Q: The target is an acyl-CoA thioester hydrolase from Pseudoteredinibacter, with the sequence: MLIEHFMPRFCETDALGHINNVSYSAWVEQSRTSLLMNRDVIRFADGFNFVLANVNMDFMAEGYFGQQVSNHSWISELGRSSLSIRTDIFQEQRQLLKARSTLVYFDLQQKKTCPMPDEFRALIENSASYRPD

The starting antibody Fv, numbered sequentially along each chain, is: VH: DVQLQESGPSLVKPSQTLSLTCSVTGDIYVFVRESWIRKFPGNRLEYMGYVRKKGKASYNPSLKSRISITRDTSKNQYYLDLNSVTTEDTATYYCANLVNGYWGQGTLVTVSA VL: DIVLTQSPATLSVTPGNSVSLSCRASQSVARILHWYQQKSHESPRLLIKFASLLMSGIPSRFSGSGSGTDFTLSINSVETEDFGMYFCQQGLSKPRTFGGGTKLEIK

Here is the predicted structure of the unmutated complex.
């Protein structure tokens, strides 16, 4: 599990002092990037990439400016050509968001999905960031 | 800070079931795939299997007919049952999280009449 | 099953000298190879993941290299606390398997 802490920026809040919904989407995207760029799990040096296929977000509670945010992210499923990333977002012990992202392994040269290489799958399976259901 | 502790009988008779418990304390959020490994006399290590957070298990094929690994999430405990043991099952048994590199102290189980 | 062959079986060294321990796989494990240390009456301690990633809290005198079938654990300037057993473990193919170990002992 990757845990990241940050303070919301003022521009990430609405006129009522609540974290706006667009900010959550940006934080979820950042959590996917941080997780996938971890040199111990995933490397992008060979040019193969994941393409985002789906994102689901459940807004659980209001978030506020001036309080630290905790992003918790991990790989929750590992398919033949796809993986799922979960992102849970908190302030203190109050859960603000649950997100589920599905990414597919993509051959950039042929512009289509393809199965993950066995080495890449094993790298994920041996990683602390892989927490299957 | 995380601790794993194996417990169970140190002596089991042939043909019986070897049953062990692994108790996990400390930061339990790191433990979602607990494994059992055994070390035979002569230092040979054998991976036995693991169980997922939701209870699905995966076993070494060499043990698949005799092994059961389960968990009790409310107690943070993991259980090993090995059926129909022989003297060749005499080993030190470890519970471990191989992903993070946390191992219990191990418990020696002797199988003899 | 992937067989991991460690050599030498025993390695005698004077503290202060450097050593290399070998692990050879019967087929490629890519870089999904991990190194453990086990001292007498202790549980295994993870030193290196993914052939070369040094774990937190492990002294920098330990290093790993290799990929595919041939792997090396190196200890630069061996200290007295380094004596014990060293095991490699592969995580590419199921079941996961361990090497037979190398005993590092004082000369």
């Amino acid at each position: 599990m990757l845990i990241e802490h940050f303070m919301p920026r003022f521009c990430e809040t609405d006129a009522l002092g609540h974290i706006n919904n667009v900010s959550y989407s940006a934080w979820v995207e950042q959590s996917r990037t941080s997780l996938l760029m971890n040199r111990d799990v995933i490397r992008f040096a060979d040019g193969f990439n994941f393409v985002l296929a789906n994102v689901n977000m459940d807004f659980m509670a209001e978030g506020y400016f001036g309080q630290q945010v905790s992003n918790h992210s991990w790989i929750s499923e590992l398919g033949r050509s796809s993986l799922s990333i979960r992102t849970d977002i908190f302030q203190e012990q109050r859960q603000l968001l649950k997100a589920r992202s599905t990414l597919v392994y993509f051959d950039l040269q042929q512009k289509k999905t393809c199965p993950m290489p066995d080495e890449f799958r094993a790298l994920i399976e041996n990683s602390a960031s892989y927490r299957p259901d | 800070d995380v601790q794993l502790q194996e417990s169970g009988p140190s002596l089991v008779k042939p043909s019986q079931t070897l049953s062990l418990t692994c108790s996990v304390t400390g930061d339990i959020y790191v433990f979602v795939r607990e494994s059992w490994i055994r070390k035979f006399p002569g230092n040979r290590l054998e991976y036995m299997g693991y169980v997922r957070k939701k209870g699905k298990a995966s076993y070494n094929p060499s043990l698949k007919s005799r092994i059961s690994i389960t968990r009790d999430t409310s107690k943070n405990q993991y259980y090993l049952d090995l059926n129909s043991v022989t003297t060749e099952d005499t080993a030190t048994y470890y519970c471990a999280n191989l992903v993070n590199g946390y191992w219990g102290q191990g418990t020696l189980v002797t199988v003899s009449a | 099953d992937i067989v991991l062959t460690q050599s030498p079986a025993t390695l005698s060294v004077t503290p202060g000298n450097s050593v290399s321990l070998s692990c050879r796989a019967s087929q490629s494990v890519a870089r999904i190879l991990h190194w453990y240390q086990q001292k007498s009456h202790e549980s295994p301690r993870l030193l290196i993941k993914f052939a070369s990633l040094l774990m937190s809290g492990i002294p920098s005198r330990f290093s790993g290299s290799g990929s595919g079938t041939d792997f090396t654990l190196s200890i630069n300037s061996v200290e007295t606390e380094d004596f014990g057993m060293y095991f490699c473990q592969q995580g590419l193919s199921k079941p996961r398997t361990f090497g037979g170990g190398t005993k590092l002992e004082i000369k």

A: Every structure and binding effect discussed here is computed rather than measured.

Q: What does the first step, L to F at light position 92, do?

A: It is a predicted gain. In CDR-L3, leucine only grazes the target's D118, E119 and A122, whereas phenylalanine rests against D118 and A122. The broad ring probably covers this helical surface better. The variant becomes the parent sequence.

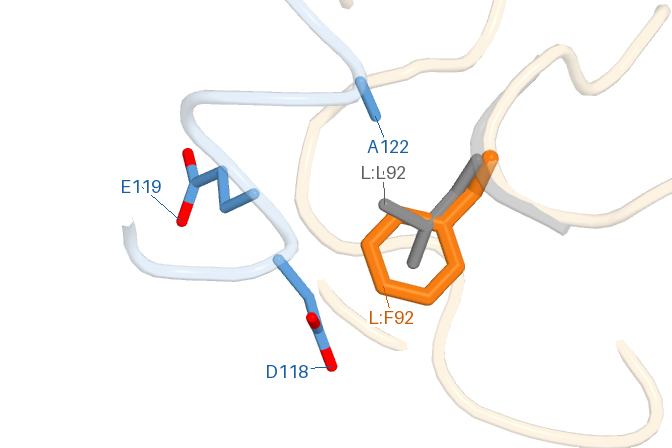
L to F at light position 92 beside target D118, E119 and A122, with the old side chain gray, the new one orange and the target blue. Dashes in these pictures mark polar contacts in a single prediction; a bond that most other predictions lack is treated as absent in the text.

Q: What about V to D at heavy position 30, with F to H at light position 50 and L to Y at light position 53?

A: The variant is inferior by the score. Heavy D30 gains a salt bridge and a backbone hydrogen bond with target R131. But light H50 keeps only target L123, where phenylalanine also met N126, and light Y53 finds no stable partner. Light H34 also loses its hydrogen bond to N126, so a looser hold there may outweigh the new bridge.

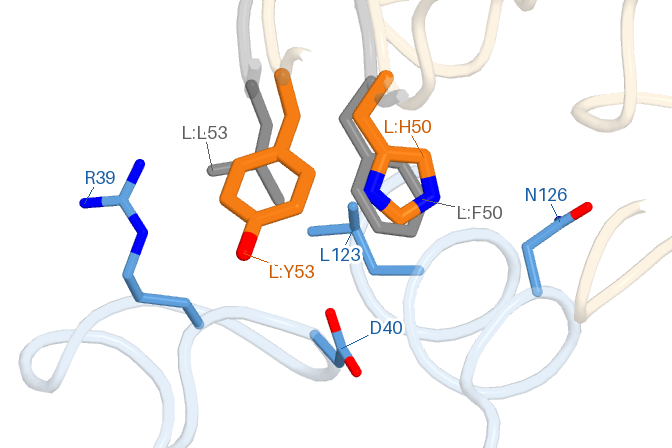
F to H at light position 50 and L to Y at 53, with target R39, D40, L123 and N126.

Q: Next, in the light chain, are R to T at position 31, I to L at 32 and G to A at 91.

A: They bring a large predicted loss. Light T31 gives up arginine's salt bridge with target E119, though the other two positions keep their partners. Elsewhere, heavy R33 and V99 lose their contacts with target S127, and light R96 replaces light H34 in bonding to target N126. The interface seems to shift, but no single mutation can be blamed.

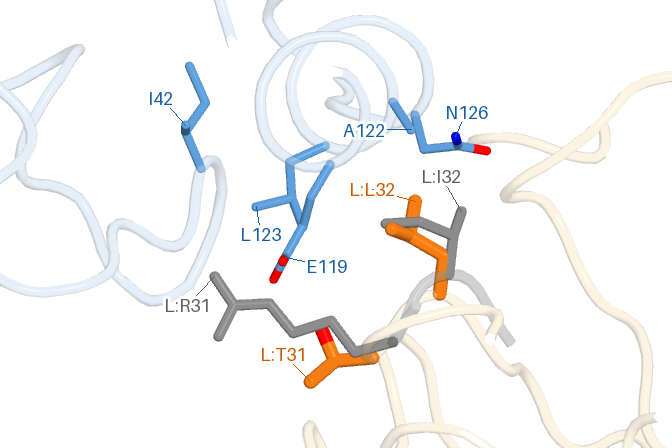
R to T at light position 31 and I to L at 32, near target E119, A122, L123 and N126.

Q: And F to D at heavy position 31, with R to V at light position 31 and I to K at light position 32?

A: This is far inferior by the score, and the complex cannot be modelled reliably. In the parent sequence, heavy F31 skims target R131, light R31 pairs with target E119, and light I32 sits against target A122, L123 and N126. A charged lysine may suit that partly nonpolar patch poorly.

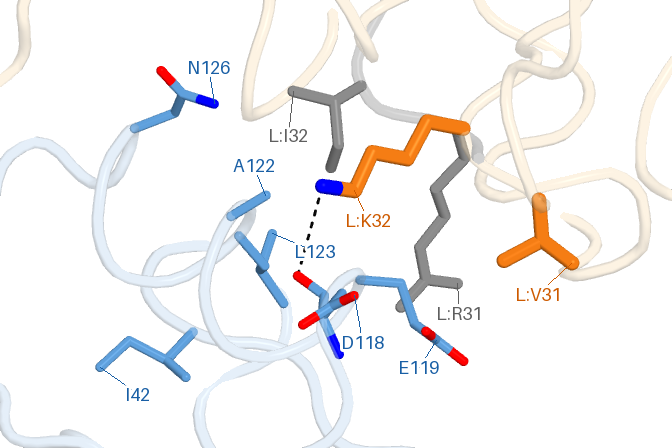
R to V at light position 31 and I to K at 32, near target E119, A122, L123 and N126.

Q: How do R to S at heavy position 33, V to H at heavy position 99 and K to T at light position 49 fare?

A: The predicted loss is large, again with no dependable placement. Heavy R33 normally hydrogen-bonds to the target backbone at E125, S127 and Y130, and light K49, in the framework, does so at N126. Serine and threonine are probably too short for that, and histidine may fit poorly where heavy V99 meets target S127 and A128.

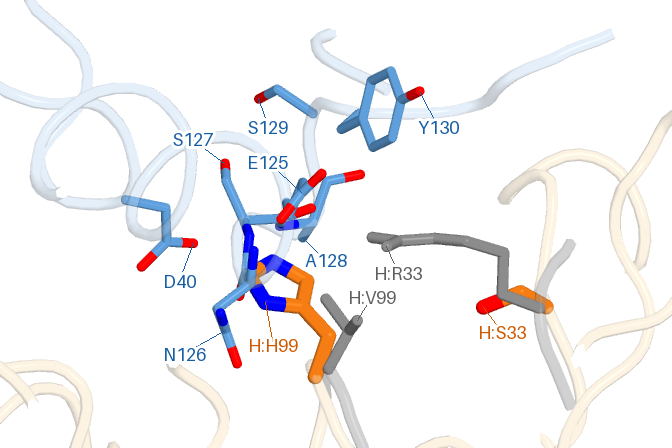
R to S at heavy position 33 and V to H at 99, overlaid on the parent sequence's pose near target E125 to Y130.

Q: What happens with F to A at light position 92?

A: It is inferior by the score. Alanine just brushes target A122 and no longer reaches D118. Like the leucine comparison, this suggests the position benefits from bulk.

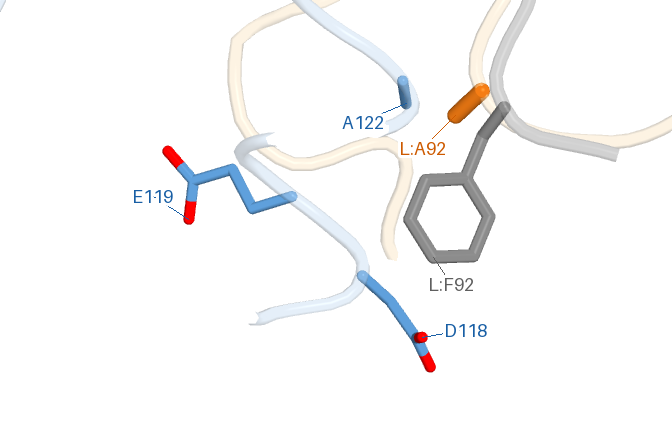
F to A at light position 92, beside target D118, E119 and A122.

Q: Now take R to T at heavy position 52, V to A at heavy position 99 and L to F at light position 53.

A: The score is about level. Heavy T52 has less contact with target P132, heavy A99 keeps target A128 but not S127, and heavy R33 loses two backbone bonds and its contact with P132. Light F53 and F50 gain contact with target R39 and D40 respectively, perhaps compensating. The parent sequence stays.

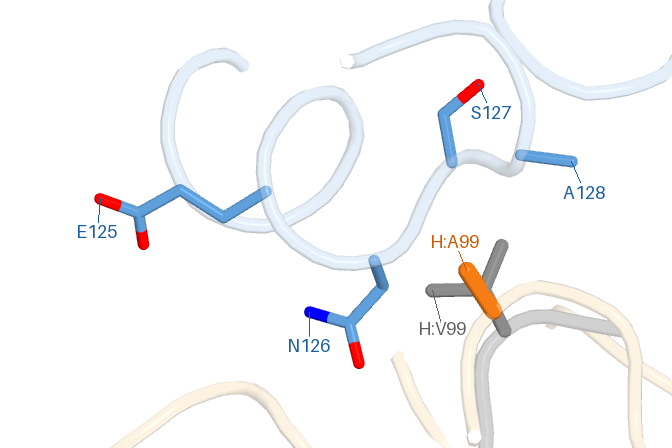
V to A at heavy position 99, near target S127 and A128.

Q: And R to K at heavy position 52 alone?

A: No real change is predicted. Both long, positive side chains lie against target P132, so lysine appears to do the same job. Arginine is retained.

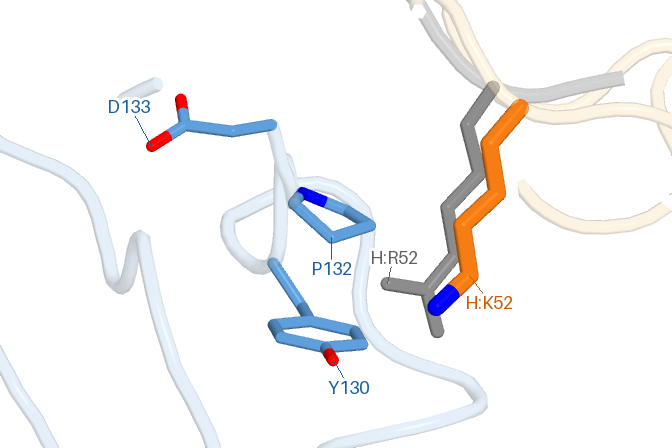
R to K at heavy position 52, with target Y130, P132 and D133.

Q: What of I to V at position 32, S to Q at 56 and G to H at 91, all in the light chain?

A: Together they are a predicted loss. Light H91 adds packing and another hydrogen bond at target N126, while position 56 stays out of contact. The shorter light V32 only grazes target A122, L123 and N126, which may cost more than histidine contributes.

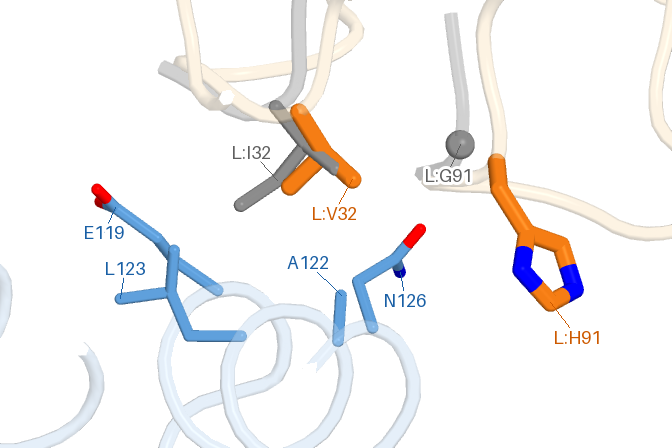
I to V at light position 32 and G to H at 91, near target A122, L123 and N126.

Q: Does V to A at heavy position 32 matter?

A: The score is essentially unchanged. Alanine still rests on target R131, so valine's extra methyl groups seem dispensable. The mutation is not kept.

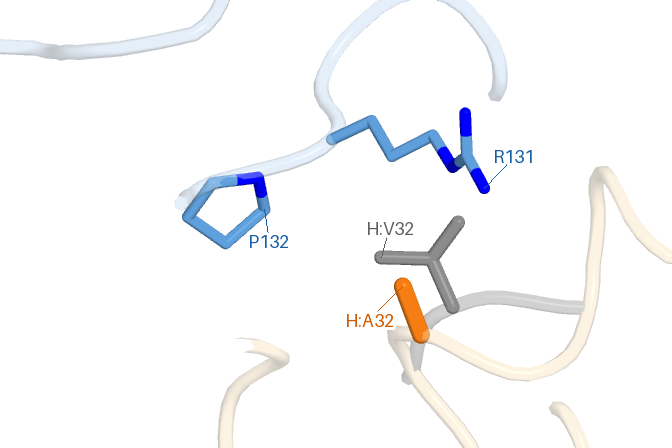
V to A at heavy position 32, beside target R131 and P132.

Q: How about K to R at heavy position 54, N to A at heavy position 100 and F to Y at light position 50?

A: They come out even by the score and are set aside. Light Y50 adds contact with target D40 and hydrogen bonds to the target backbone at L123, N126 and S127. Heavy R54 keeps target D133 but approaches the like-charged target R86, and heavy A100 loses a faint contact with target A128. These effects may cancel.

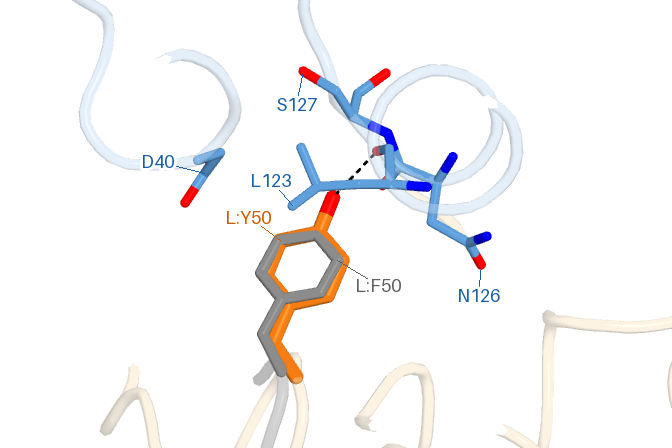
F to Y at light position 50, with target D40, L123, N126 and S127.

Q: Then comes N to D at heavy position 100, with R to Y at light position 31 and R to N at light position 96.

A: Neither gain nor loss is predicted, so the parent sequence stands. Heavy D100 forms a salt bridge with target R131, while heavy Y29 loses its backbone bond there. Light Y31 trades the bridge to target E119 for contact with target F44, and light N96 drops marginal contacts with target E125 and N126. The E119 bridge thus looks replaceable.

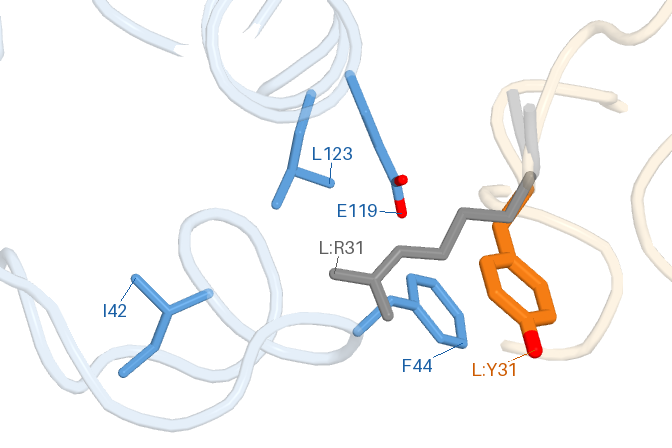
R to Y at light position 31, near target I42, F44, E119 and L123.

Q: What follows from Y to L at position 29, V to T at 30 and V to N at 32 in the heavy chain?

A: The variant is superior by the score and becomes the parent sequence. In CDR-H1, heavy L29 keeps the backbone bond to target R131 but sheds tyrosine's contacts with target M1 and I3. Heavy T30 skims R131 and heavy N32 rests on it, as the valines did. These contacts do not explain the predicted gain, and no mutation can be credited alone.

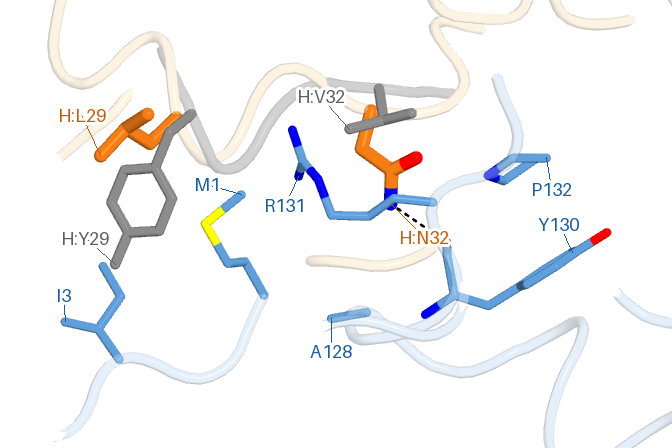
Y to L at heavy position 29 and V to N at 32, with target M1, I3, R131 and P132.

Q: And R to F at heavy position 33, with H to N at light position 34 and F to R at light position 50?

A: A large loss is predicted. Heavy F33 still lies against target Y130 and P132, but its ring cannot make arginine's three backbone bonds. Light N34 and R50 both lose target N126, and heavy N32 leaves target R131. New contacts, from light R50 to the target backbone at R39 and D40 and from heavy V99 and light R96 to N126, apparently cannot compensate.

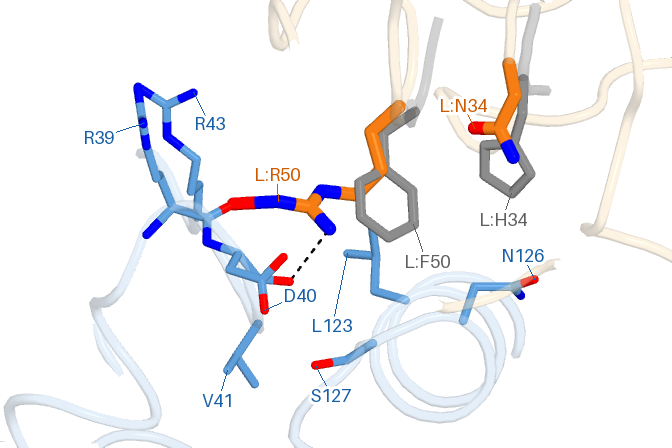
H to N at light position 34 and F to R at 50, near target R39, D40, L123 and N126.

Q: What does S to D at light position 52 do?

A: It ties by the score and is not adopted. Aspartate forms a salt bridge with target R43 where serine had no lasting contact, but heavy R52 loses its bond to the backbone of target D133. Exposed salt bridges often add little, because water competes for both charges.

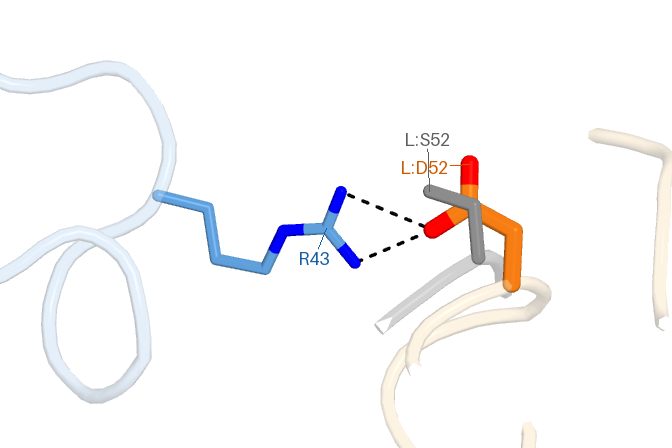
S to D at light position 52, beside target R43.

Q: What about R to T at heavy position 52 and V to A at heavy position 99, now with L to M at light position 53?

A: The prediction hardly moves, and the parent sequence stays. Heavy T52 keeps target P132 but loses D133, heavy A99 keeps only target A128, and light M53 brushes target R39, D40 and R43. Heavy K53 also nears the like-charged target R131. Smaller residues seem tolerated at both mutated heavy positions.

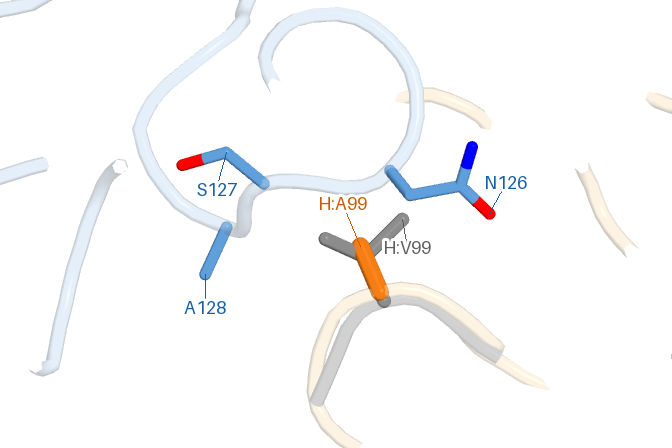
V to A at heavy position 99, with target N126, S127 and A128.

Q: And K to R at heavy position 53?

A: It is on a par by the score and is not kept. Lysine only skims target P132. Arginine forms a salt bridge with target D133 but sits near target R131, so attraction and repulsion may balance.

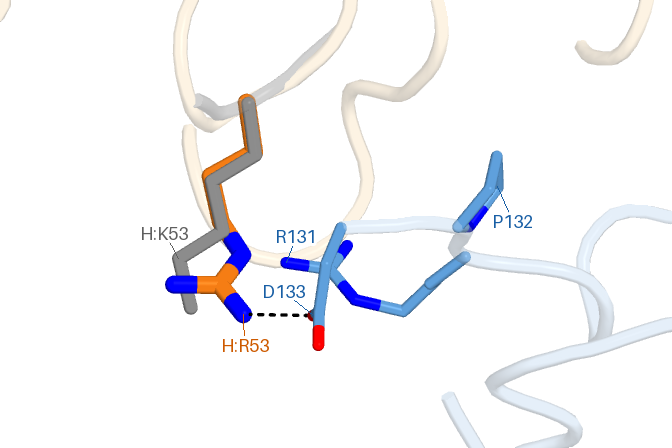
K to R at heavy position 53, with target R131, P132 and D133.

Q: Which design is best overall?

A: The one carrying light F92 and heavy L29, T30 and N32. It is superior to the start by the score, with moderate confidence in the predicted interface.

Its sequence is: VH: DVQLQESGPSLVKPSQTLSLTCSVTGDILTFNRESWIRKFPGNRLEYMGYVRKKGKASYNPSLKSRISITRDTSKNQYYLDLNSVTTEDTATYYCANLVNGYWGQGTLVTVSA VL: DIVLTQSPATLSVTPGNSVSLSCRASQSVARILHWYQQKSHESPRLLIKFASLLMSGIPSRFSGSGSGTDFTLSINSVETEDFGMYFCQQGFSKPRTFGGGTKLEIK

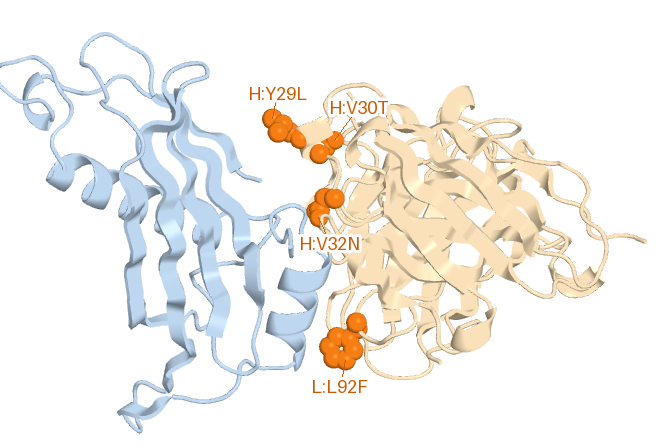
The final complex, with the target pale blue, the binder pale orange and side chains that differ from the start as orange spheres.

Q: What does this target want from a binder?

A: The predictions favor a close fit along the target's D118 to N126 and the loop that follows. On the light chain, that means a large ring at 92, where the evidence is most direct, isoleucine at 32, and phenylalanine or tyrosine at 50. Light H34, K49 and the G91 backbone supply hydrogen bonds to target N126. On the heavy chain, the predictions favor R33, a long donor reaching the target backbone, and the L29, T30 and N32 combination beside target R131. Heavy positions 52, 53 and 99 accept some variation.

They disfavor shrinking light 92 and, on the evidence of combined mutations, replacing heavy R33 or light I32 or losing light H34's bond. Added salt bridges at the edges bring no predicted gain in any variant that has them.